A minibinder against ATP phosphoribosyltransferase

The target was ATP phosphoribosyltransferase from Pseudomonadota, the enzyme that begins histidine biosynthesis. Its site combined an exposed strand edge with neighbouring helices and loops.

Target sequence: MILRGSDVPTYVRHGAADVGIAGKDMLLEFGGEGIYEPLDLGIARCRLMTAGPAADPTEDGGLRRVRVATKFMNVARAHYARKGLHADLIKLYGSMELAPLMGLADEIVDIVDTGKTLAENGMVPRELIADISSRLIVNKASMRTRHASVQTLVEALTAAVKAAGL

Starting binder, 77 residues: DENARRLFELIRFASRHGYVVFLIKIETDGGRESFHVVLSPADDEDDVIEANIDDVDEFDDVLQEITERRRRRRRRR

In silico complex, binder last:
């Protein structure tokens, strides 16, 4: 039996679990319906960012089309819409930094840790979309039927996160 | 609160060992909480841990299971 991390929000939304743990990147792509996100656990930290070639600064002003490679299609769509840019999104599952090198895309949206891999490929991070960490998520119906148990768990986990310096 | 502290320790340990699926069902019996947990590593591995945790000692059993499964995966590689 194979379980996918991207399915955790679905299991929680539909009540197969009262509580789950998911990275903020997956939650942003999922959209958050049917779940509460009461606590940042402060672990597995990274950043979701745009990135692109260092040697090709983007044109300023005016509307332009940007080809964007990412596995975070919904996040990217929302990000470029907020900027008023037309983005042609290209779904890839990994190795996003290769897309601009191969002429497939102008930018990527991906997880960035140190930026070393980007720099080795002639790329720089450009804009921060979100700080990512593992988040506690809770089924909305469980909040109604198990409120005291869920609230106790959330409060105690909050204290444990604080005690750990996270 | 002791259970929650141990649960957080389990979450951190599992995360460091490549577990990306973490699902919890909370059960209450006579005012005592227990946790039914499901853990799974990265998507391409069929190595699910499913456990009922009724007291603090049972957290150690799950931690040991994670360690043993990591050892088996290393030997297969």
């Amino acid at each position: 039996m194979i379980l996918r991390g991207s399915d955790v929000p679905t299991y929680v939304r539909h009540g197969a679990a009262d509580v789950g743990i998911a990275g903020k990147d997956m939650l942003l792509e999922f959209g958050g319906e049917g779940i509460y996100e009461p606590l940042d656990l402060g672990i597995a930290r990274c950043r979701l960012m745009t990135a692109g070639p260092a040697a090709d600064p983007t044109e300023d002003g005016g509307l332009r089309r940007v080809r964007v490679a990412t596995k975070f299609m919904n996040v990217a769509r929302a990000h470029y819409a907020r900027k008023g840019l037309h983005a042609d999104l290209i779904k890839l599952y990994g190795s996003m930094e290769l897309a601009p090198l191969m002429g497939l895309a102008d930018e990527i949206v991906d997880i960035v840790d140190t930026g070393k891999t980007l720099a080795e490929n002639g790329m720089v991070p450009r804009e921060l979309i979100a700080d990512i960490s593992s988040r506690l998520i809770v089924n909305k119906a469980s909040m109604r039927t198990r409120h005291a148990s869920v609230q106790t768990l959330v409060e105690a986990l909050t204290a444990a996160v604080k005690a750990a310096g996270l | 609160d002791e259970n929650a502290r141990r649960l957080f320790e389990l979450i951190r340990f599992a995360s460091r060992h490549g577990y990306v699926v973490f699902l919890i069902k909370i059960e209450t019996d006579g005012g005592r909480e227990s946790f039914h947990v499901v853990l799974s590593p990265a998507d391409d591995e069929d190595d699910v841990i499913e456990a009922n945790i009724d007291d603090v000692d049972e957290f150690d059993d799950v931690l040991q299971e994670i360690t043993e499964r990591r050892r088996r995966r290393r030997r297969r590689r």

Every structure and outcome here came from computer prediction, and none was measured in a laboratory.

The binder's first strand ran along target Asp18 to Ile21, while its first helix lay against the target's C-terminal helix. Each mutant was compared with the baseline, the best design up to that point.

The first mutant, F22Q, lowered predicted affinity. Binder Phe22, in the first strand, had packed against target Ile21 and shared a backbone hydrogen bond with it. Glutamine kept the bond but leaned toward target Leu3 and Val8, nonpolar surroundings that probably suited an amide poorly.

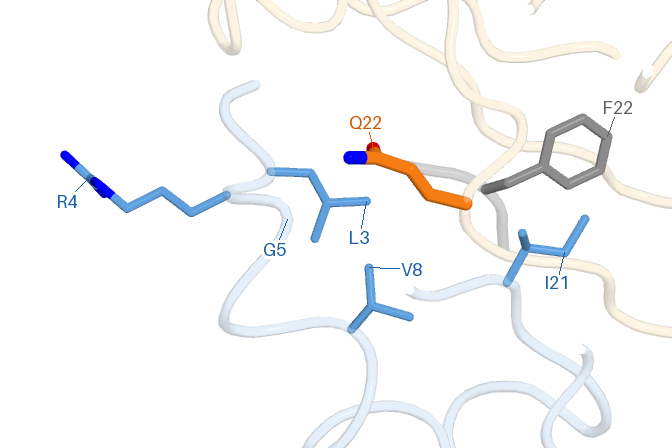
F22Q near target Leu3, Val8 and Ile21, with the old side chain gray, the new one orange and target residues blue. The close-ups each come from a single predicted structure, whose polar contacts are dashed; the text follows the consensus of the predictions, so the two can differ.

K25R, on the same strand, left predicted affinity about level. Lysine had formed a salt bridge with target Asp18 and a hydrogen bond to the Gly15 backbone. Arginine lost the bridge but bonded to the backbones of both Gly15 and Ala16, perhaps an even trade.

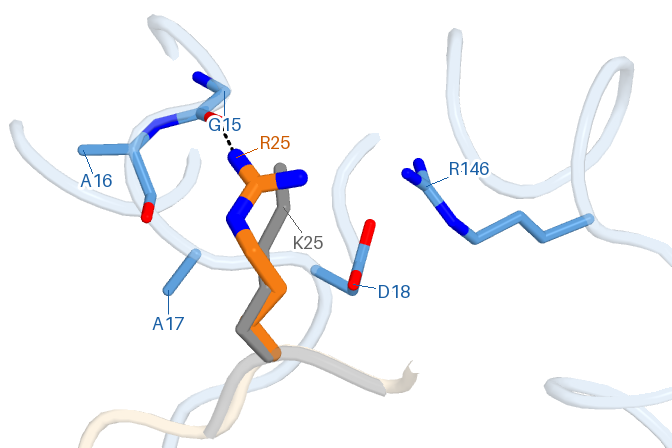
K25R with target Gly15, Ala16, Asp18 and Arg146.

With I26D, predicted affinity fell. The backbone of binder Ile26 had hydrogen-bonded to target Asp18 and Arg146, whereas aspartate only grazed Arg146. A negative charge near Asp18 may have unsettled the strand pairing, which also shifted around target Ile21.

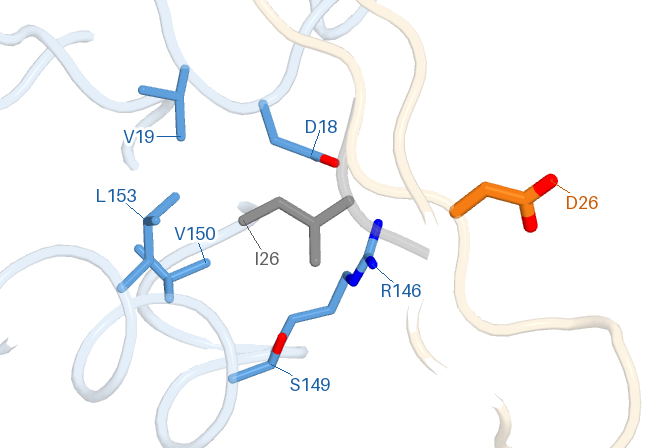
I26D with target Asp18, Val19, Arg146 and Leu153.

E33L raised predicted affinity. In the binder's second strand, glutamate had hydrogen-bonded to target Ser149. Leucine instead packed against Ser149, Thr152 and Leu153, and binder Ile26 gained contact with target Val19 and Ser149. Covering this helix face apparently outweighed losing both that bond and the salt bridge from binder Lys25. This mutant became the baseline.

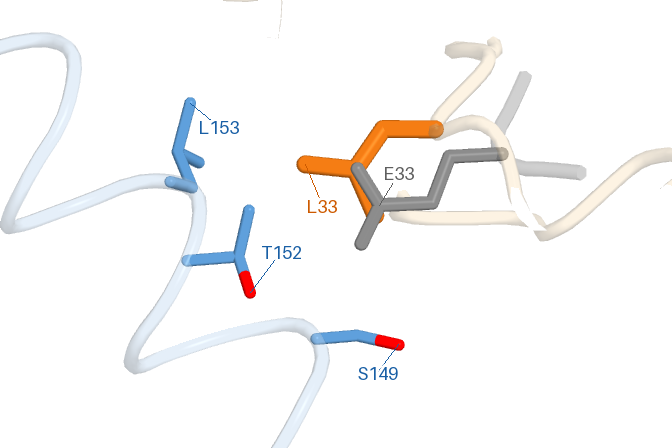
E33L against target Ser149, Thr152 and Leu153.

Next came A4P, T28D and E45P together, and predicted affinity rose again. Each replaced a residue that had been making only marginal contact. Pro4, early in the binder's helix where proline is often tolerated, packed on target Ala156. Asp28, in the first strand, hydrogen-bonded to target Ser149, and Pro45, in a loop, rested on target Ile2. No single substitution could be credited, and all three joined Leu33 in the baseline.

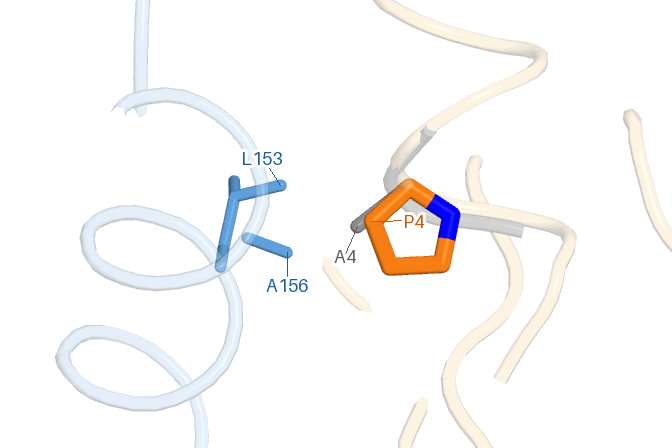
A4P beside target Leu153 and Ala156.

Combining R12L, L33S and F35Y made little difference to predicted affinity. Leu12, in the helix, loosened the contact with target Ile43, and Ser33 gave up most of leucine's packing. Tyr35, in the second strand, stayed on target Leu153, which binder Leu7 now reached too. Compensation was possible, but Leu33 was evidently dispensable in this combination.

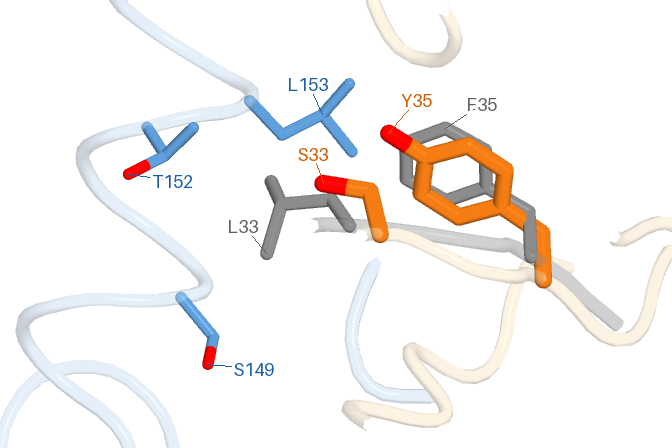
L33S and F35Y with target Ser149, Thr152 and Leu153.

Predicted affinity also held steady with R12K. Lysine packed on target Ile43 as arginine had, consistent with both offering a long hydrocarbon stem beneath a positive charge.

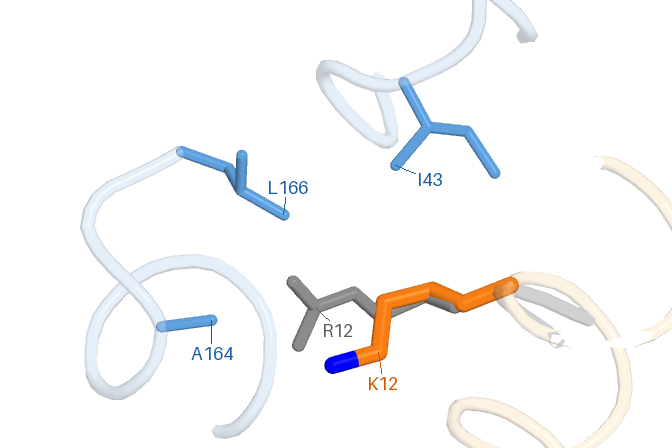
R12K near target Ile43, Ala164 and Leu166.

F8Q caused a large fall in predicted affinity. From the binder's helix, Phe8 had reached into a hydrophobic patch made by target Leu41, Leu157, Ala160, Val161 and Leu166. Glutamine retained only Ala160, and binder residues 4 and 12 lost their packing as well. The ring seemed to anchor the helix in a way that a slimmer, polar side chain could not.

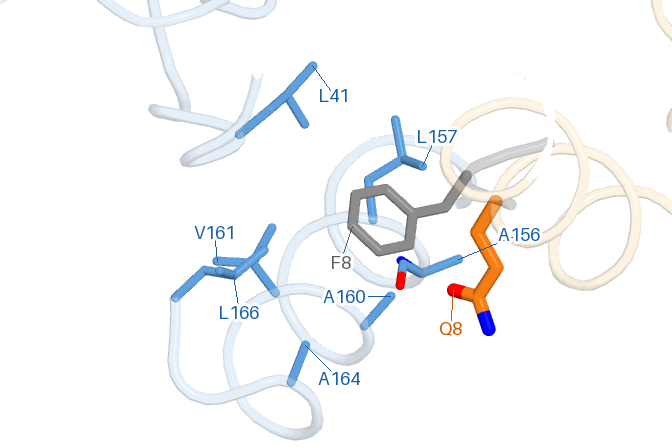
F8Q among target Leu41, Leu157, Ala160, Val161 and Leu166.

The mutant carrying R12L, F22Q and D55S had roughly the baseline's predicted affinity. Leu12 only brushed target Ile43, Gln22 again turned toward target Leu3 and Val8, and loop position 55 made no lasting contact before or after. The contacts did not explain why F22Q, costly on its own earlier, was tolerated here.

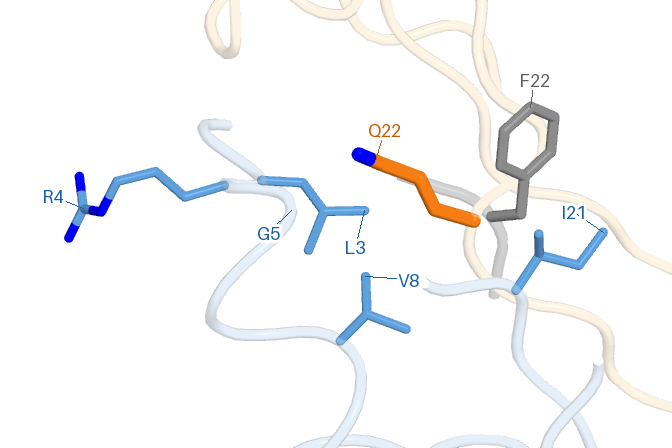
F22Q with target Leu3, Val8 and Ile21.

F22Y brought predicted affinity down. Tyrosine preserved the backbone bond to target Ile21 but moved its packing to Leu3, Gly5 and Val8, while binder Phe8 lost target Leu41. The added hydroxyl may have disfavored the ring's original seat, although Gln22 had just shown that such a shift need not always cost.

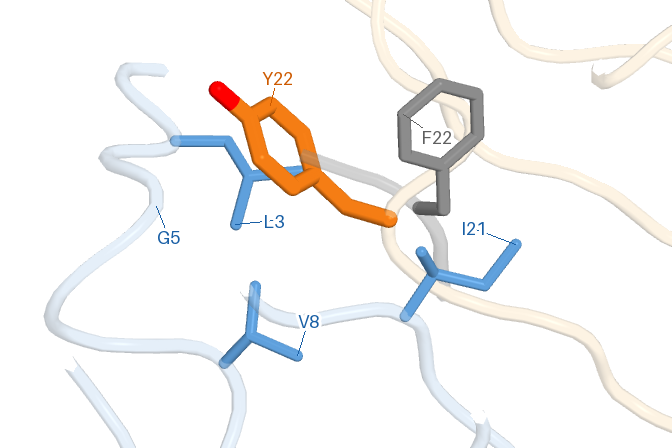
F22Y near target Leu3, Gly5, Val8 and Ile21.

With I24V, I26V and F35H, predicted affinity fell sharply. In the first strand, Val24 kept its backbone bonds but stopped packing on target Val19. Val26 lost isoleucine's reach to target Val19, Ser149, Val150 and Leu153, along with the bond to Arg146. His35 still touched Leu153. Thinner hydrophobic packing was a plausible cause, though the blame could not be divided.

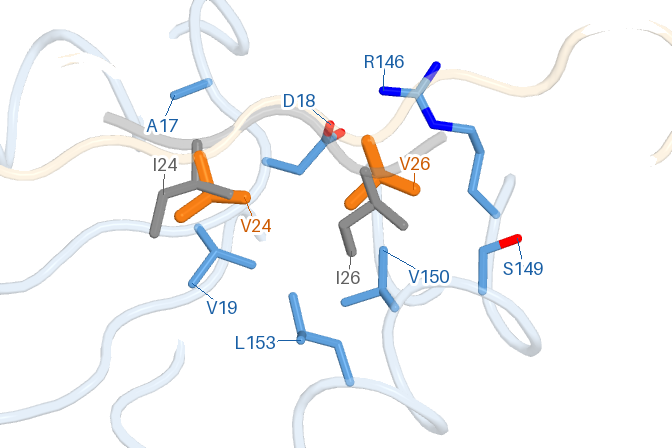
I24V and I26V with target Asp18, Val19, Val150 and Leu153.

R12I, I24Y and F35I together also produced a steep drop in predicted affinity. Ile12 scarcely reached target Ile43, and Ile35 lost target Leu153. Tyr24 kept its backbone bond to target Asp18 but lost both the bond and the packing with Val19. Disturbed strand pairing may have contributed, but none of these substitutions was tested alone.

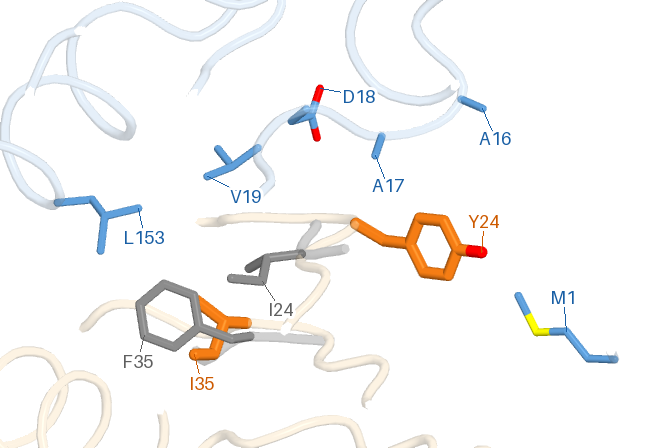
I24Y and F35I with target Asp18, Val19 and Leu153.

I24F left predicted affinity essentially unchanged. Phenylalanine preserved isoleucine's backbone bonds to target Asp18 and Val19, packed on Val19 and extended to Ile21. There was evidently room for a nonpolar ring, so bulk alone seemed unlikely to explain the preceding mutant.

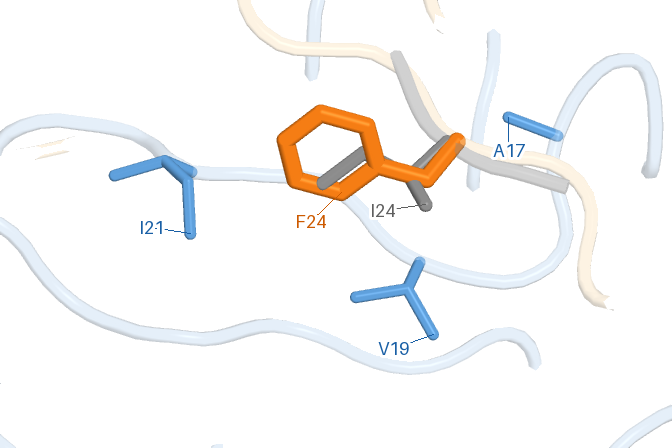
I24F beside target Ala17, Val19 and Ile21.

After V21S, predicted affinity stayed about the same. Binder Val21, in the first strand, had packed on target Leu3, Arg4 and Val8, while serine reached only Leu3. That packing appeared to matter little, or was offset by small shifts elsewhere.

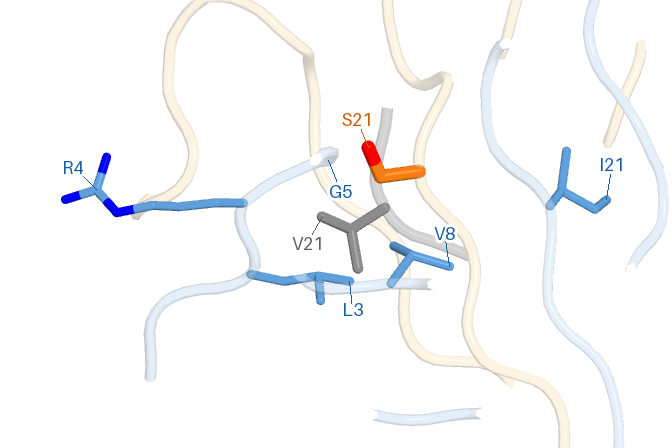
V21S near target Leu3, Arg4 and Val8.

D28T, L33E and P45E restored three starting residues, and predicted affinity fell. Thr28 lost target Ser149, and Glu33 traded its packing on the target helix for a hydrogen bond to that serine. Glu45 gained a salt bridge with target Arg4 and a backbone bond with Leu3, yet these did not make up the difference. Pro4 was still present, so it could not sustain the earlier gains alone.

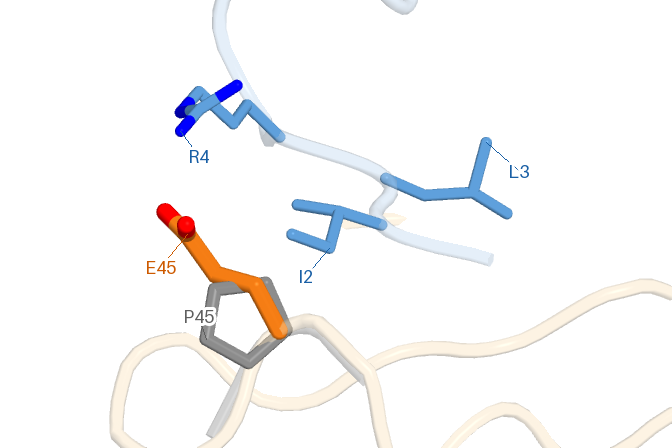
P45E with target Ile2, Leu3 and Arg4.

The best design was therefore the baseline carrying A4P, T28D, E33L and E45P. Its predicted affinity was far above that of the starting binder, and its interface was modelled with confidence.

Final sequence: DENPRRLFELIRFASRHGYVVFLIKIEDDGGRLSFHVVLSPADDPDDVIEANIDDVDEFDDVLQEITERRRRRRRRR

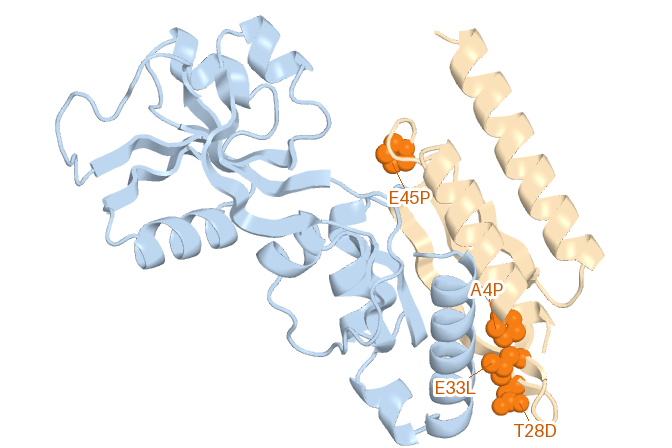
The final complex, with the target pale blue, the binder pale orange and side chains that differ from the start as orange spheres.

For this target, the predictions favored a binder strand paired with target Asp18 to Ile21 and flanked by hydrophobic packing. Binder Phe8, against the patch around target Leu157 and Val161, had the clearest support. Along the strand, they favored phenylalanine at 22, isoleucine or phenylalanine at 24, and isoleucine at 26. Leucine at 33 improved on glutamate against the target helix, and phenylalanine at 35 covered target Leu153. Pro4, Asp28 and Pro45 were favored as a group, while binder positions 12, 21 and 25 accepted some variation.

The changes to avoid were a polar replacement for Phe8, a negative charge at 26 and, less consistently, polar groups at 22. Combinations that shortened the side chains at 24 and 26, or disturbed the pairing with target Val19, were also strongly disfavored.